A helical minibinder against a MerR family transcriptional regulator

The starting design is an 82-residue minibinder with four helices, set against a transcriptional regulator of the MerR family.

Target sequence: MLTVTQMAKHHNISRTTILYYERAGLLLPAYRSDNGYRWYGDKESKRLEVIMAYRSFGIPITDIMPLLDHQDDMTQESILRNQFNALENEIQRLRQQQNAIVMLLKQPTLLEQNMVTKARWVEIMKAAGLNEQDMQNWHKQFEKMEPDAHQEFLESLSIDAEEISEIRAWSKA

Starting design: SAIEALRRYMDLILRAFYFGEADADEYAEAIKEAKRLVGEDPELKEMFAKQIALATYVLFLGGKEETVEEVYDEFEELARRR

Folding the sequences together gives this model.
């Protein structure tokens, strides 16, 4: 019997992924002990291996449950054909994105509006009502969490090195 | 509830990190609802700030699984106590 951490290590995936699969109904522990810890046996390990195989094909999580529960040839063929067609459509969308980038490089005044850009991210936070204290708390947590990433993010905002150093100094306080 | 709002926000971060799915409108709604519901509760405000920092890290710098797991574990512990 394996804990969630041992399961994750054994299958070389994150604990968070295993717990997400549980929330999605794809993988349940064999039982939970009195202290609430999850325990997984060989049956659960084999089921996870099947889930991981289908994920490696790019099959959406919502399609995996039917594959696990209905393992006849016709159901499996239908889901796999649908995934193949989805991949063809995605390739076409990616090619369209490449073409848009080529057009932008020729006419660089075009802007992207639907992505989570840094400017859009700042707008989202301001529109949500985050005040100066909320922004300070954000920087403090970012500095504590990932100091090198915090530096890299601040550099991406086109602010000078002295201002970055000042922000990081009070984020550490 | 505030915990439910923070859970939705955490789930958006997980979708972004593990599945490459990020939608600006979903983040806007989740952040707005979380800000409203955490109010002035110091512990909930701290978790909210951690989630904003984690989302920033994931969305613009790729994130790191170890860091995502640490914040996820902290949130689940908070949710269990509340």
């Amino acid at each position: 019997m394996l804990t969630v951490t041992q399961m994750a290590k054994h299958h070389n995936i994150s604990r968070t992924t295993i717990l997400y699969y549980e929330r999605a109904g794809l993988l349940l522990p064999a039982y939970r002990s009195d202290n609430g810890y999850r325990w997984y046996g060989d049956k659960e390990s084999k089921r996870l291996e099947v889930i991981m195989a289908y994920r490696s094909f790019g099959i959406p999580i919502t399609d995996i449950m039917p594959l696990l529960d209905h393992q006849d040839d016709m159901t499996q063929e239908s889901i796999l054909r649908n995934q193949f067609n989805a991949l063809e459509n995605e390739i076409q969308r990616l090619r369209q994105q490449q073409n848009a980038i080529v057009m932008l490089l020729k006419q660089p005044t075009l802007l992207e509006q639907n992505m989570v850009t840094k400017a859009r991210w700042v707008e989202i936070m301001k529109a949500a009502g985050l005040n100066e204290q909320d922004m300070q708390n954000w920087h403090k947590q970012f500095e504590k969490m990932e100091p090198d990433a915090h530096q890299e993010f601040l550099e991406s905002l086109s602010i000078d090195a002295e201002e970055i150093s000042e922000i990081r100094a009070w984020s550490k306080a | 509830s505030a915990i439910e709002a923070l859970r939705r926000y955490m789930d958006l971060i997980l979708r972004a990190f593990y599945f490459g799915e990020a939608d600006a409108d979903e983040y806007a709604e989740a952040i707005k609802e979380a800000k409203r519901l955490v109010g002035e509760d110091p512990e909930l405000k701290e978790m909210f700030a951690k989630q904003i920092a984690l989302a920033t890290y994931v969305l613009f710098l790729g994130g790191k699984e170890e860091t995502v797991e640490e914040v996820y574990d902290e949130f689940e512990e908070l949710a269990r106590r509340r």

Binder helices 2 and 3 lie across a helical region of the target rich in aromatic residues. The binder's Y27, I31, A55, L59 and F60 gather around target W121, while T56 hydrogen bonds to target W121 and W138. Helix 1 and part of helix 4 reach the target's N-terminal region, around S14 and T16.

All structures and outcomes here are computed predictions, and real binding may differ. Each candidate is made from the best design so far, the parent, and compared with it.

Following R7I and I31F, the binder is predicted to bind far less tightly than the parent. Binder R7 sat near the like-charged target R23, and I31 rested against target W121, I124 and A128. The candidate has no reliable pose. A phenyl ring may crowd the space at 31, but the swaps cannot be judged separately, and both are dropped.

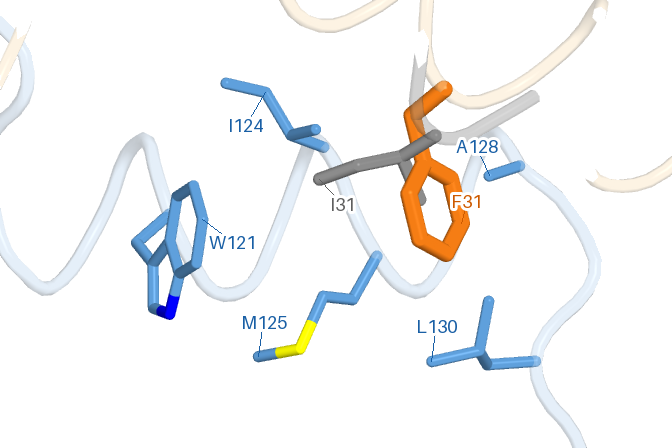
I31F laid onto the parent's pose, with the old side chain gray, the new one orange, and target W121, I124, M125, A128 and L130 blue. These views use one predicted model apiece and draw its polar contacts as dashes; some don't hold up in repeat predictions, and the text doesn't count them.

F19N with I52L is expected to make the binder more potent. Binder F19 lay against target Y20, R55 and I61, whereas N19 only grazes K106. At 52, isoleucine touched target W138, and leucine also reaches M125 and L130, perhaps because branching farther from the backbone suits this hydrophobic patch. Binder A24 also gains a backbone hydrogen bond to target N114. Neither swap can take sole credit, and both pass into the new parent.

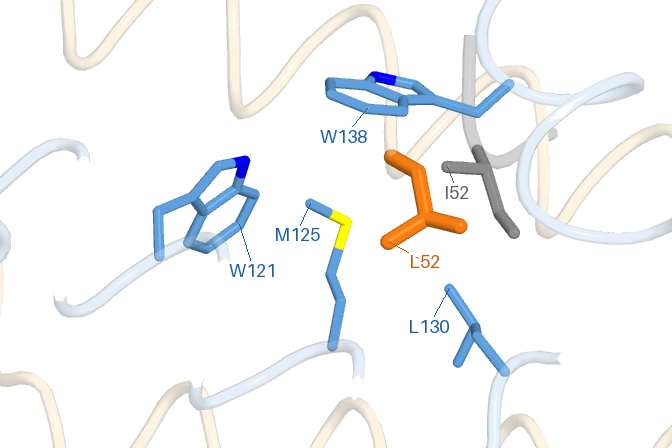
I52L beside target W121, M125, L130 and W138.

A22D with F48V makes predicted binding far worse. In the parent, the backbone of A22 hydrogen bonds to target Q107, and F48 leans on target L130. Valine may be too short to replace that ring, or the loop may not tolerate another charge, but there is no trustworthy pose to check. The parent stays.

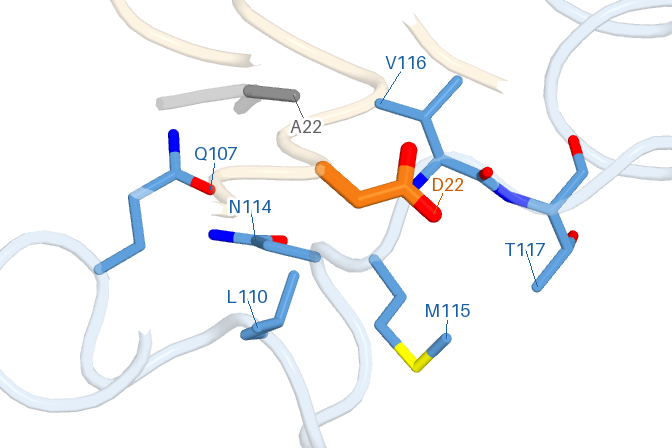
A22D laid onto the parent's pose, near target Q107, L110, N114 and M115.

The Y57F candidate looks, in the model, about as good a binder as the parent. The ring keeps its contacts with target E146 and A149 and loses the one with F142. The hydroxyl seems to contribute little, but with no gain, tyrosine is retained.

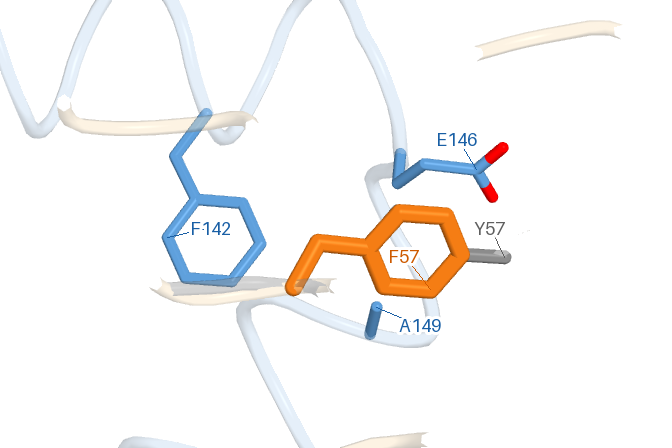
Y57F beside target F142, E146 and A149.

Against the parent, T67W is predicted to lose heavily on binding. Binder T67 tucks against target M145 and hydrogen bonds to E146. Tryptophan removes that hydroxyl and adds a large rigid ring, which may not fit, although the model cannot place this candidate with confidence. It is set aside.

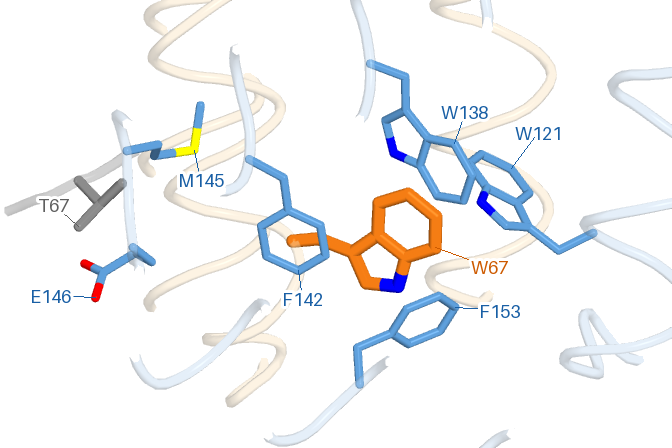
T67W laid onto the parent's pose, with target residues including F142, M145 and E146.

For N19M with D23F, the computed call is greatly weakened binding. Binder N19 only brushes target K106, and D23 is similarly marginal beside target N114 and V116. No dependable pose emerges, and such light contacts do not explain the loss. Neither swap is kept.

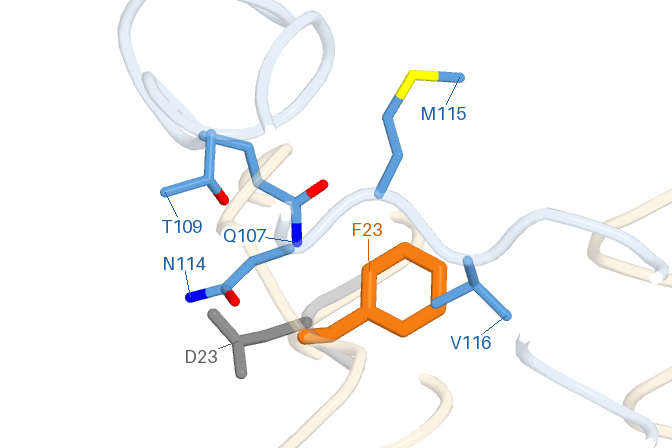
D23F laid onto the parent's pose, near target Q107, T109, N114, M115 and V116.

Following A24L, the binder is expected to bind about as tightly as the parent. Alanine made a backbone hydrogen bond to target N114 and touched N114, V116 and R120. Leucine instead meets target W121 and I124. Meanwhile binder L14 and Y18 pick up contacts in the target's N-terminal region, and F60 leaves target V116. The gains and losses may cancel, and A24 stays.

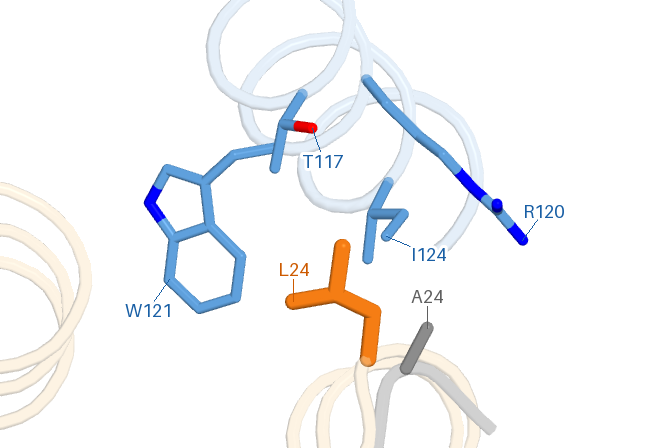
A24L near target T117, R120, W121 and I124, with the parent laid onto the new pose.

A22L with T67Y is predicted to render the binder far less potent. Binder residue 22 trades its backbone hydrogen bond to target Q107 for contact with M115, while Y67 still touches target M145 and hydrogen bonds to E146. Elsewhere, binder A24 loses target N114, and L52 loses L130. Added bulk may unsettle the fit, though either swap could be responsible. Both are discarded.

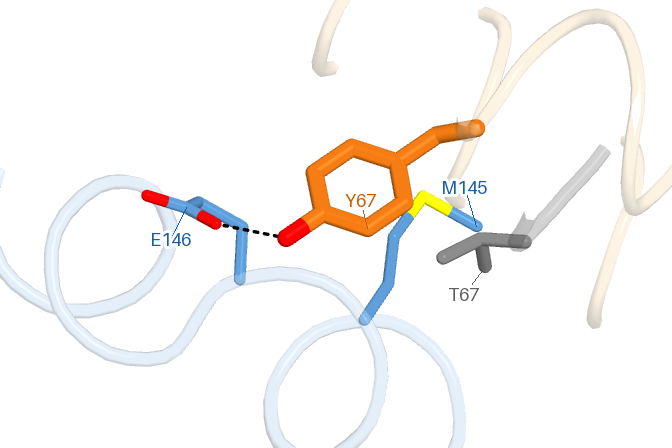
T67Y beside target M145 and E146.

Y57E makes the binder's modelled affinity worse. Glutamate still lies against target F142, E146 and A149, but it brings a negative charge close to E146, and binder A53 loses target M145, among other lapsed contacts. Since phenylalanine was tolerated, charge repulsion or loss of the ring is the likely cause. The parent is unchanged.

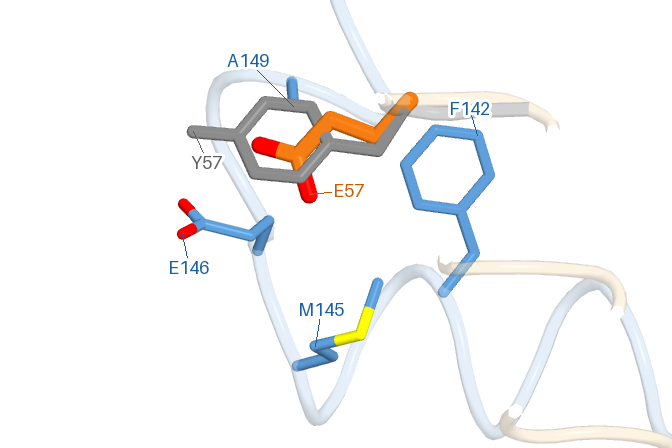
Y57E near target F142, M145, E146 and A149, with the parent laid onto the new pose.

The G20L candidate looks like a worse binder in the prediction. Glycine scarcely reached target Q107, whereas leucine settles against P108, and binder L52 loses target L130. This binder loop may need the backbone freedom of glycine more than an added contact, and G20 remains.

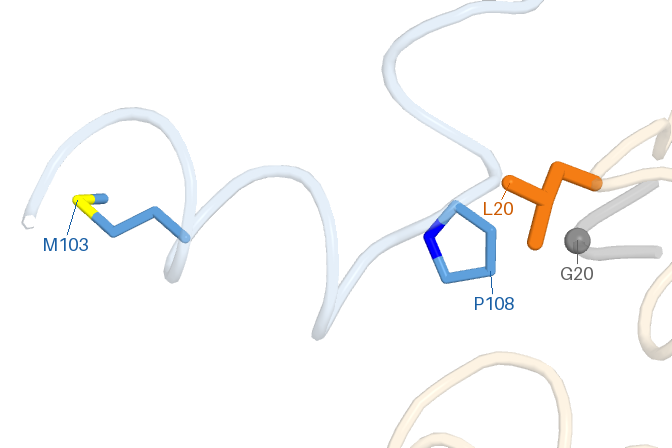
G20L beside target M103 and P108.

Against the parent, E21S wins on predicted binding. Glutamate only skimmed target Q107, serine makes no consistent contact, and binder L52 loses target L130, so the contacts do not explain the gain. Removing a charge from an acidic stretch of the binder may help indirectly. This candidate becomes the parent, carrying F19N, E21S and I52L.

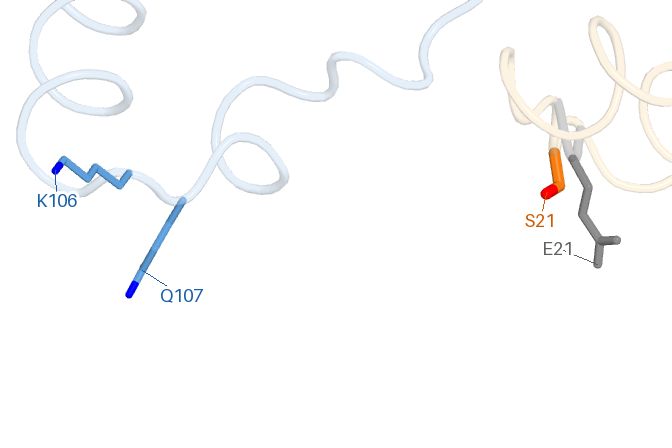
E21S near target K106 and Q107.

For N19D with E70R, the prediction is weakened binding. Binder residue 19 has no persistent partner before or after. E70 had none either, and arginine just reaches target M145. These contacts offer no clear explanation, and the pair is dropped.

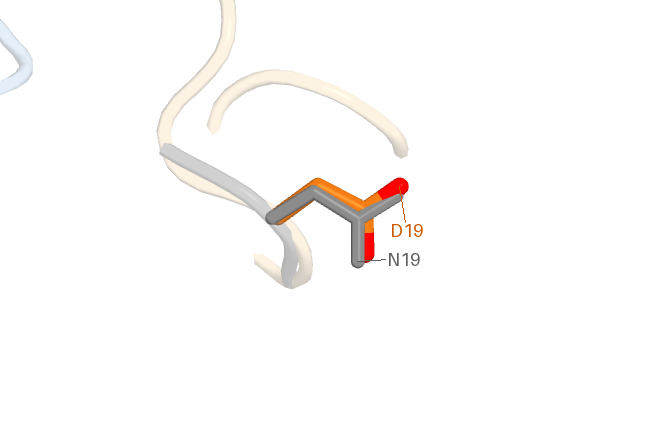
N19D with the parent laid onto the new pose and no target residue close enough to draw.

Following N19D and Y57F, the binder is expected to bind less tightly. Where N19 had no lasting contact, aspartate forms a salt bridge with target R55 and touches I61. The ring at 57 stays against target E146 and A149. Y57F was neutral in an earlier parent, which casts suspicion on N19D despite its salt bridge. Neither is adopted.

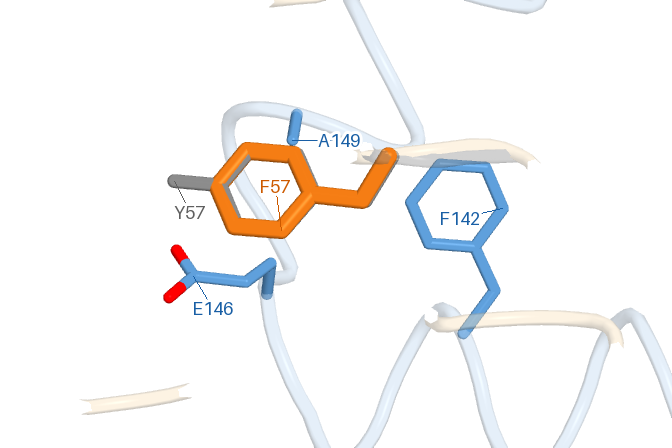
Y57F near target F142, E146 and A149, with the parent laid onto the new pose.

N19D alone is predicted to leave the binder less potent. Binder residue 19 goes from no stable contact to a glancing one with target K106, and the R55 salt bridge does not recur. This swap could therefore account for both preceding losses. Extra negative charge beside the binder's loop may be unfavorable, which would agree with E21S. N19 stays.

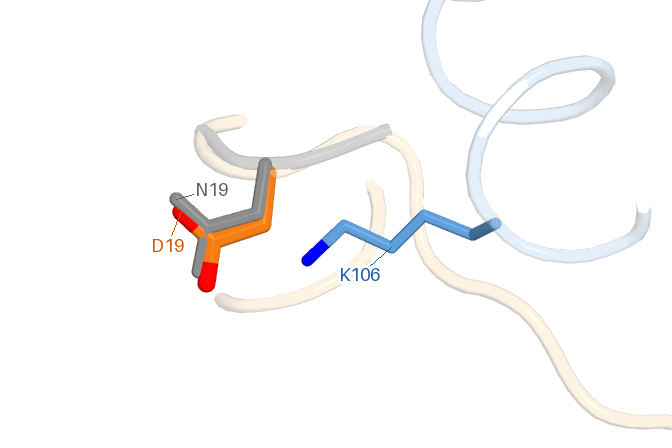
N19D near target K106, with the parent laid onto the new pose.

T56F makes computed binding far worse. Phenylalanine touches target W121, W138, F142 and F153, but gives up threonine's hydrogen bonds to the tryptophans. Binder L52 also loses target M125, and F60 loses F153. This aromatic pocket appears to need a small hydrogen-bonding partner, and a ring probably displaces its neighbors. The swap is rejected.

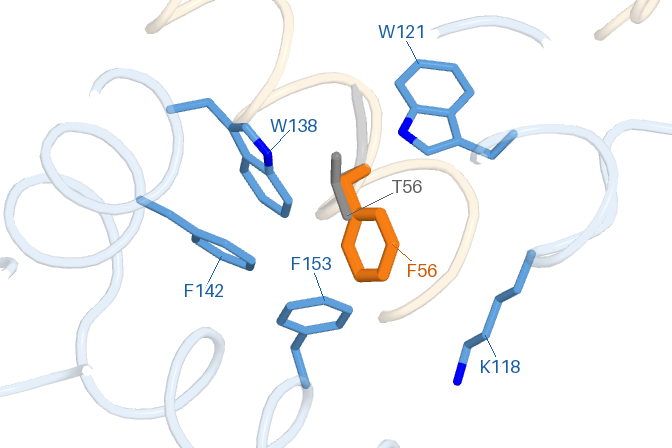
T56F among target K118, W121, W138, F142 and F153, with the parent laid onto the new pose.

The best design overall carries F19N, E21S and I52L. It is predicted to bind far better than the starting design, and its interface is modelled with confidence.

Final design: SAIEALRRYMDLILRAFYNGSADADEYAEAIKEAKRLVGEDPELKEMFAKQLALATYVLFLGGKEETVEEVYDEFEELARRR

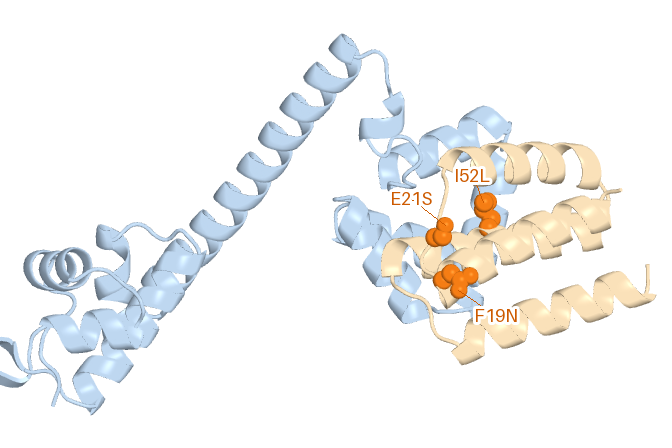
The final complex, with the target pale blue, the binder pale orange, and the side chains changed by F19N, E21S and I52L as orange spheres.

For this target, the predictions favor a largely hydrophobic face on binder helices 2 and 3. Y27, I31, L52, A55, L59 and F60 surround target W121, with L52 also reaching M125 and W138. Within that face they favor a small hydrogen-bonding threonine at 56, and beside it an uncharged aromatic ring at 57. At the edges, binder D25, K35 and K64 pair with target R120, D134 and E146 respectively, though these salt bridges were never varied, and T67 hydrogen bonds to target E146.

Around the binder's first loop, the predictions prefer asparagine to aspartate at 19, glycine to leucine at 20 and serine to glutamate at 21, while 24 accepts alanine or leucine. They argue against acidic side chains at 19, 21 and 57, and against bulky rings at 56 and probably 67.